The target is a thioredoxin domain-containing protein from Gammaproteobacteria.

Target sequence: MNSVSRLGCGLTWPILCFAVSMSIPCTLSADDGVLPEVSPTPAPPFSLHDPQGGRPQLQDYRGRVVIVNFWASWCVPCRRELPSMNRAWAELSTKGITMLAINLGDEVTAVKDFLSDFPIDFPVLLDQQGRTSQEWQVRGLPTTFVLNPQGEIVYRVVGEREWDDVVLLRKVKALLPGT

Starting minibinder sequence: MKLEIIGVFEEKNYILFELNDGRQLVFFISTDSIYEVDGPLTPEEYEEIEAQLEKHLPKEVAERVKRYIRELLR

The predicted pose of the binder on its target:
């Protein structure tokens, strides 16, 4: 008869399995969806006012990698991700990568009031009528798109992320023109 | 727990619905579109919300929102 003496130690298996599972940095593995890829497709154009009265257009950013974030002042998860987006901006802007925050439907005063409490360190644009959001087929907030230098959407993210995550930043930087 | 509308806030450009599980829906007046916050609703959850709209909104406005929900669930 084989191996009758395996009793008492059987309980250590579940504990060891749990310990092994806990040693996996699962934040990285949840992130096969960290930047979900989409087939490259031209981004819909926009021309949107900023709160200071400027009116940038999407085509002004051709030749750059662009992160386009759709948000609103009433969106709690949008607010939660802002600190990591600001940290990502601090790093990515030094590489010539642009980040844009497109506000969905708030009045300018509501945007300014929000920004006084929750800074966004990258440019904010105003989609007051929601038309750009509709053309970009935004259905949930936050939604973030990553554009290649040709102005094509290559990543689409629904929901909040830790935007300064090493894997995420590496994927975005990989879109820069060759070195 | 049954999904319920616990708050309705009308603004110039949108109607905000607060739900009892912490999610939000926003109906955008200029585009007749719904935006979801903190995750999507299931078709069953949209049916639950649809049934509550006339309790919170004028019939004409509620019908606009219902029409979009029906298109969304197709």
């Amino acid at each position: 008869m084989n191996s009758v003496s395996r009793l008492g130690c059987g309980l250590t298996w579940p504990i060891l399995c749990f310990a092994v599972s806990m040693s996996i940095p699962c934040t990285l593995s949840a992130d096969d969806g960290v930047l979900p890829e989409v087939s490259p497709t031209p981004a819909p154009p926009f021309s949107l006012h900023d709160p200071q009265g400027g009116r940038p257009q999407l085509q002004d950013y051709r030749g750059r990698v662009v992160i386009v974030n759709f948000w609103a002042s009433w969106c709690v998860p949008c607010r939660r991700e802002l600190p990591s987006m600001n940290r990502a901006w601090a790093e990515l802007s030094t590489k010539g990568i642009t980040m844009l925050a497109i506000n969905l439907g708030d009045e300018v005063t509501a945007v300014k009031d929000f920004l006084s409490d929750f800074p966004i360190d990258f440019p904010v644009l105003l989609d007051q009528q929601g038309r750009t959001s509709q053309e970009w087929q935004v259905r949930g907030l936050p939604t973030t798109f990553v554009l290649n230098p040709q102005g094509e959407i290559v990543y689409r993210v629904v929901g909040e992320r830790e935007w300064d995550d090493v894997v995420l930043l590496r994927k975005v930087k990989a879109l820069l023109p060759g070195t | 727990m049954k999904l319920e509308i616990i708050g309705v806030f009308e603004e110039k450009n949108y109607i905000l619905f607060e739900l009892n599980d912490g999610r939000q829906l926003v109906f955008f007046i200029s585009t007749d579109s719904i935006y979801e916050v903190d995750g999507p609703l299931t078709p069953e959850e949209y049916e639950e919300i649809e049934a509550q709209l006339e309790k919170h909104l004028p019939k004409e406005v509620a019908e606009r929102v219902k029409r979009y929900i029906r298109e969304l669930l197709r």

All structures and binding changes described here are computational predictions, not experimental observations.

## Variant 1: K12H/S30N/Y35E

If the binder undergoes K12H/S30N/Y35E, its complex with the target is predicted to form far less readily. In the starting design, Tyr35 on binder strand 4 rests against target Leu104, Ser133, Val138 and Arg139. In the binder's loops, Ser30 hydrogen-bonds to the target's Gln129 backbone and Lys12 grazes target Glu107. The variant cannot be placed reliably. Glutamate may suit the partly nonpolar patch poorly, though its effect is not isolated.

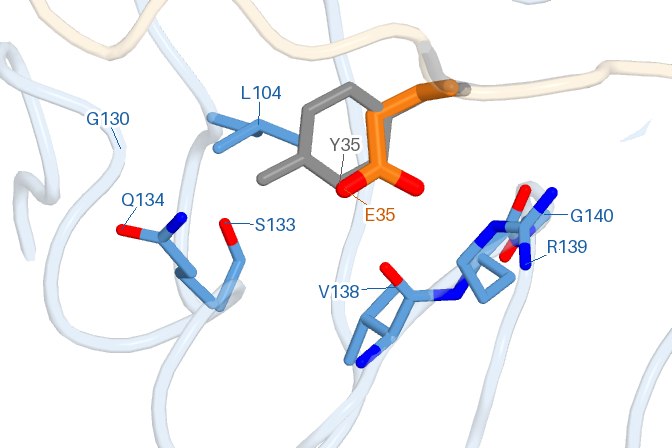
Y35E near target Leu104, Val138 and Arg139, with the old side chain gray, the new one orange and target residues blue. Dashes in these pictures mark polar contacts in a single prediction; the text counts only contacts that most of the models share.

## Variant 2: V37A

Predicted binding after V37A is about the same, so the starting design stays. Alanine in this binder loop touches target Trp74 and Pro77 just as valine does, suggesting that a methyl group is enough here.

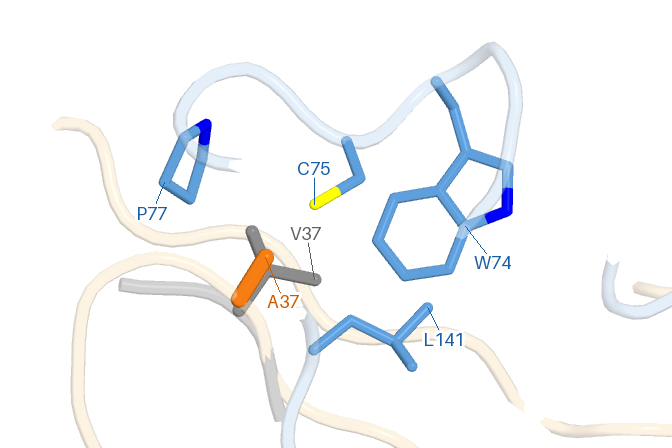
V37A beside target Trp74 and Pro77.

## Variant 3: F28R

With F28R, modelled binding comes out weaker than for the starting design. Phe28 on binder strand 3 covers target Leu104, Gly105, Gln129 and Gly130. Arginine hydrogen-bonds to the target backbone at Gln128 and Gln129 but leaves Leu104 and Gly105, while binder Asn13 loses its bond to Gly105. The new polar contacts apparently do not repay the lost packing.

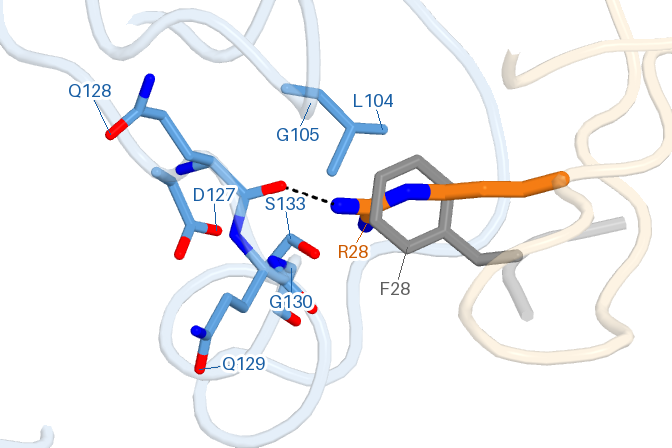
F28R near target Leu104, Gly105, Gln128 and Gln129.

## Variant 4: L16I/S30V/L72F

If the binder takes on L16I/S30V/L72F, the complex is expected to form about as readily, and the substitutions are not kept. Ile16 on binder strand 2 still meets target Trp74, and Phe72 on binder helix 2 still meets target Arg139. Binder Val30 cannot make serine's hydrogen bond to target Gln129, and binder Asn13 loses its bond to target Gly105. Both bonds may be dispensable, unless the other changes compensate.

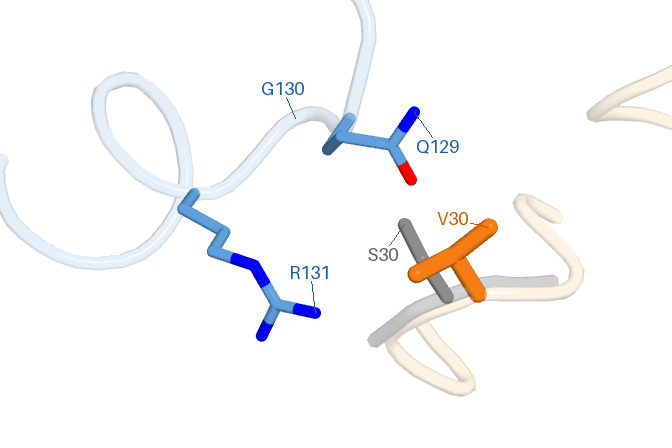
S30V beside target Gln129, Gly130 and Arg131.

## Variant 5: N13Q/T31M/E36P

Computed binding after N13Q/T31M/E36P is far weaker, with no dependable bound structure. Beforehand, binder loop residue Asn13 hydrogen-bonds to the target backbone at Gly105 and Gln128, and binder Thr31 lies against target Arg131 and Gln134. Glu36 on binder strand 4 pairs its backbone with those of target Arg139 and Leu141. Proline lacks an amide hydrogen and could disturb that pairing, but any of the substitutions may contribute.

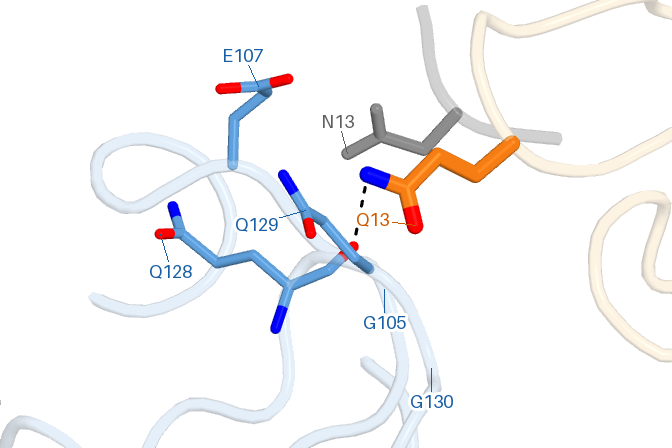
N13Q near target Gly105, Glu107 and Gln128.

## Variant 6: E36N

With E36N, predicted binding comes out weaker than for the starting design. Asparagine retains the backbone bonds to target Arg139 and Leu141, so the contacts do not explain the decline.

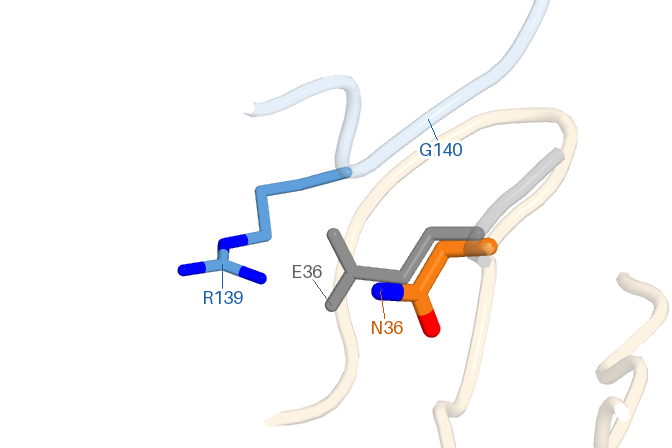
E36N beside target Arg139 and Gly140.

## Variant 7: F28Y/V37A

If the binder undergoes F28Y/V37A, the complex is predicted to form more readily, making this the best design so far. Binder Tyr28 keeps a ring against target Leu104 and Gly105 and adds hydrogen bonds to target Trp74 and the Leu104 backbone. Binder Ala37 still touches target Trp74 and Pro77. The binder shifts, bringing its Gln24 against target Trp74 and Val76 and breaking its Ser30 bond to target Gln129. Since V37A alone changes little, the tyrosine hydroxyl probably supplies the gain. Both substitutions carry forward.

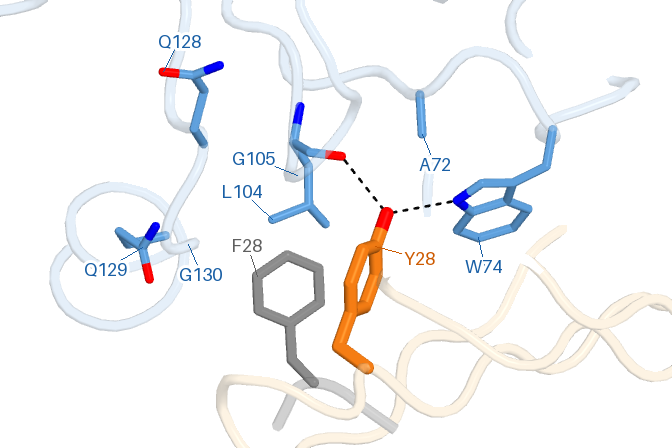
F28Y among target Trp74, Leu104 and Gly105.

## Variant 8: T31N/E36P

Modelled binding after T31N/E36P is far weaker, and the binder's placement becomes uncertain. In the best design so far, Thr31 only brushes target Gln129 and Gln134, whereas Glu36 has a salt bridge to target Arg139 on top of its backbone pairing. That makes proline the likelier cause.

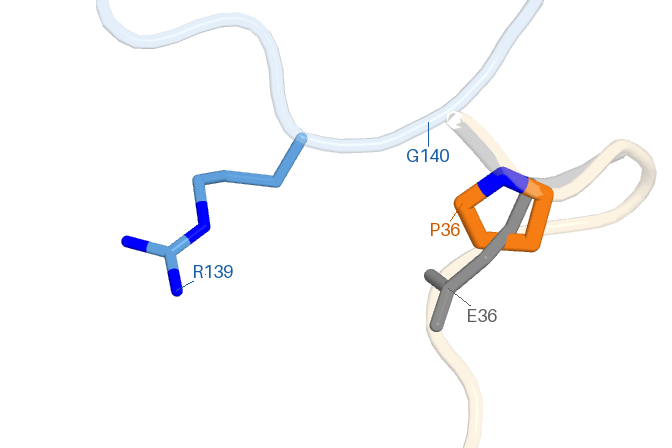
E36P next to target Arg139 and Gly140.

## Variant 9: N13K/Y35W

With N13K/Y35W, computed binding comes out far weaker than for the best design so far. There, binder Asn13 hydrogen-bonds to target Glu107, and binder Tyr35 nestles among target Trp74, Leu104, Val138 and Arg139. Tryptophan may be too bulky, or lysine too long to replace asparagine's bond, but there is no trustworthy complex to inspect.

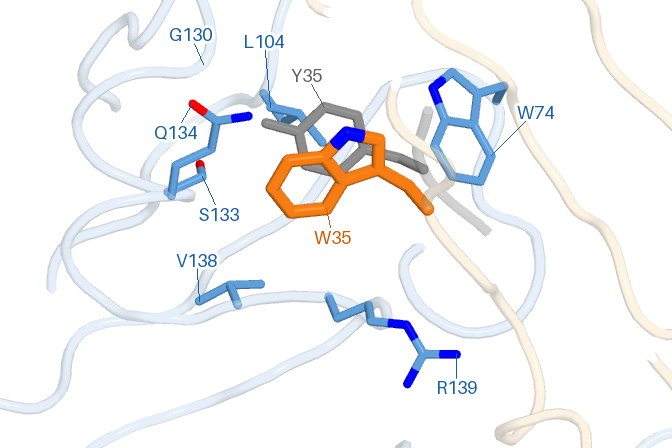
Y35W among target Trp74, Leu104, Val138 and Arg139.

## Variant 10: Q24R/Y35F/E36D

If the binder takes on Q24R/Y35F/E36D, the complex is expected to form far less readily. Arg24 on binder strand 3 keeps glutamine's bond to the target's Trp74 backbone but loses target Val76. Binder Phe35 extends its packing to target Gly140 and Leu141, yet binder Asp36 retains neither the backbone pairing nor the salt bridge. As the binder shifts, its Asp38 also loses a salt bridge to target Arg80. These losses plausibly outweigh the added packing, though no single substitution can be blamed.

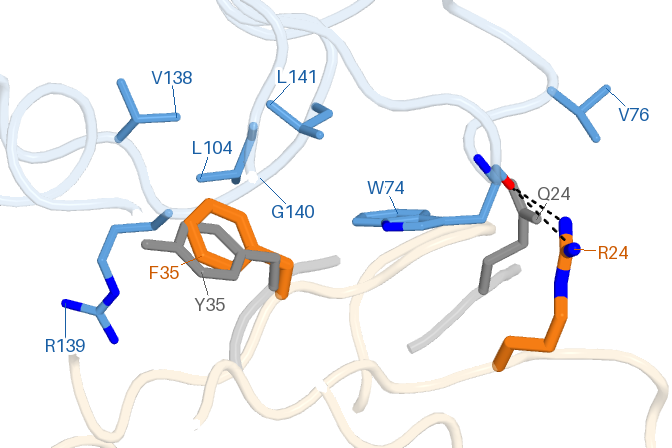
Y35F and Q24R near target Trp74, Val76, Leu104 and Arg139.

## Variant 11: E36P

Predicted binding after E36P alone is far weaker, and no convincing complex emerges. Proline can neither donate a backbone hydrogen bond nor form glutamate's salt bridge with target Arg139. With its present neighbouring residues, the binder seems unable to absorb those losses.

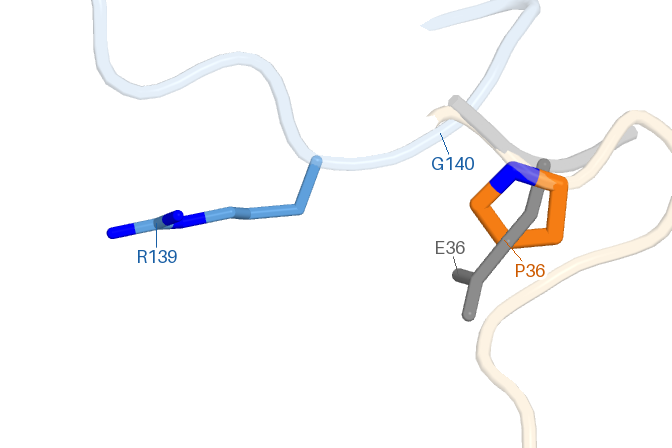
E36P alongside target Arg139 and Gly140.

## Variant 12: Y35I

With Y35I, modelled binding comes out stronger than for the best design so far, and the substitution is kept. Isoleucine maintains contact with target Trp74, Leu104 and Arg139, and trades Val138 for Gly140 and Leu141. The binder resettles: its Ser30 bonds to target Gln129 again and its Thr31 meets target Gly130. Meanwhile, target Arg139 loses its salt bridge with binder Glu36 and its contact with binder Leu72. A compact, branched hydrophobe appears to fit this patch better than tyrosine.

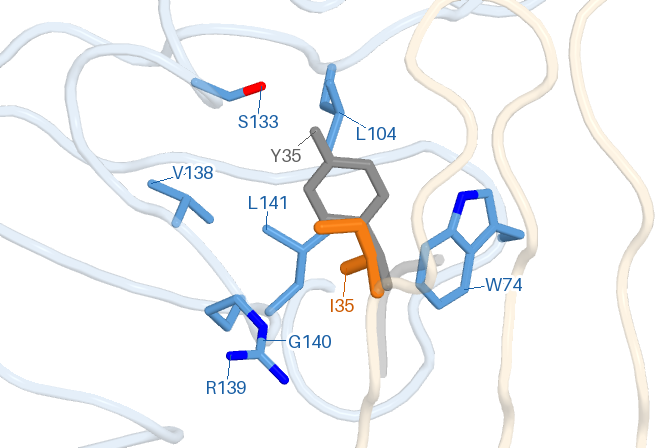
Y35I among target Trp74, Leu104, Gly140 and Leu141.

## Variant 13: N13L

If the binder undergoes N13L, the complex is predicted to form far less readily, with no reliable bound arrangement. Binder Asn13 hydrogen-bonds to the target's Gln128 backbone in the best design so far. Leucine is similar in size but cannot make that bond, which suggests that this loop position needs a polar group.

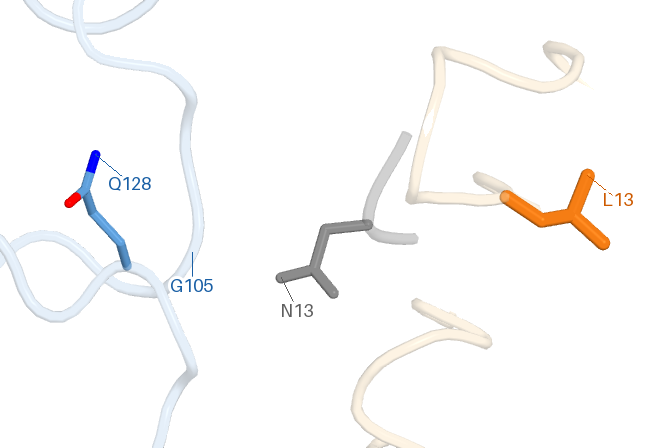
N13L overlaid on the earlier design's pose, near target Gly105 and Gln128.

## Variant 14: Q24E/Y28L/I34E

Computed binding after Q24E/Y28L/I34E is far weaker, leaving the new contacts unresolved. Glutamate lacks the amide with which binder Gln24 can donate hydrogen bonds to the target backbone around Trp74 and Val76. Leucine lacks the hydroxyl that links binder Tyr28 to target Trp74 and Leu104. Either loss could matter. Binder Ile34 only skims target Arg139, though a charge on this strand could also be costly.

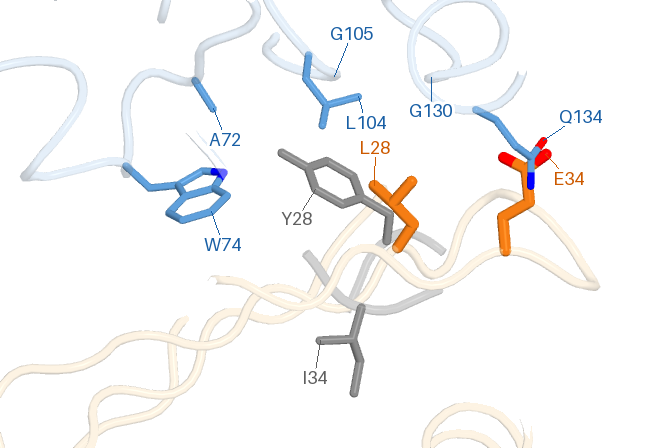
Y28L and I34E overlaid on the earlier design's pose, with target Trp74, Leu104 and Gly105.

## Variant 15: V26A/S30A/E36P

With V26A/S30A/E36P, predicted binding comes out stronger than for the best design so far, and all three substitutions are kept. Ala26 on binder strand 3 still touches target Trp74, and binder Ala30 rests on target Gln129 without serine's hydrogen bond. Binder Pro36 gives up the backbone bond to target Arg139, keeps the one to Leu141 and lies against Gly140.

Elsewhere, binder Asn13 regains its bond to target Gly105 and binder Lys12 meets target Glu107, while binder Gln24 and Ile35 let go of target Val76 and Trp74, respectively. Proline's effect evidently depends on context. Ile35 or the new alanines may let the binder accommodate it, but no variant separates their contributions.

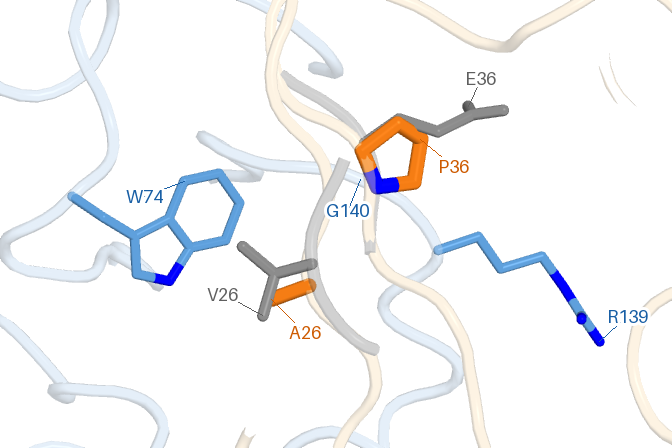
E36P and V26A with target Trp74, Arg139 and Gly140.

## The resulting design

The best design overall is variant 15, which carries V26A/F28Y/S30A/Y35I/E36P/V37A. It is predicted to bind far better than the starting design, and its interface is modelled with confidence.

Final sequence: MKLEIIGVFEEKNYILFELNDGRQLAFYIATDSIIPADGPLTPEEYEEIEAQLEKHLPKEVAERVKRYIRELLR

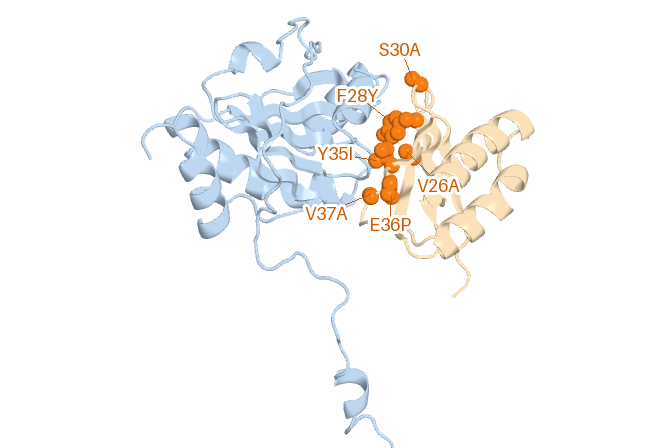
The whole final complex, with the target pale blue, the binder pale orange and side chains that differ from the start as orange spheres.

## What this target wants

The predictions favor a binder that surrounds target Trp74 and covers target Leu104. Binder Tyr14, Leu16, Gln24, Ala26 and Ala37 enclose the tryptophan, with small side chains sufficing at 26 and 37. Binder position 28 does best with tyrosine, which both packs and hydrogen-bonds, and position 35 with a compact hydrophobe, isoleucine.

Around this core, the models favor hydrogen bonds to the target backbone: binder Asn13 to Gly105 and Gln128, binder Gln24 to Trp74, and the binder backbone at 36 to Leu141. Binder Asp38 adds a salt bridge to target Arg80, though its contribution is untested.

In the binder, the predictions argue against leucine at 13, arginine at 28 and asparagine at 36. Glutamate or tryptophan at 35 and charged residues at 24 are also suspect, but appear only alongside other substitutions. Proline at 36 calls for caution, since it is favored only in the design that also has Ile35, Ala26 and Ala30.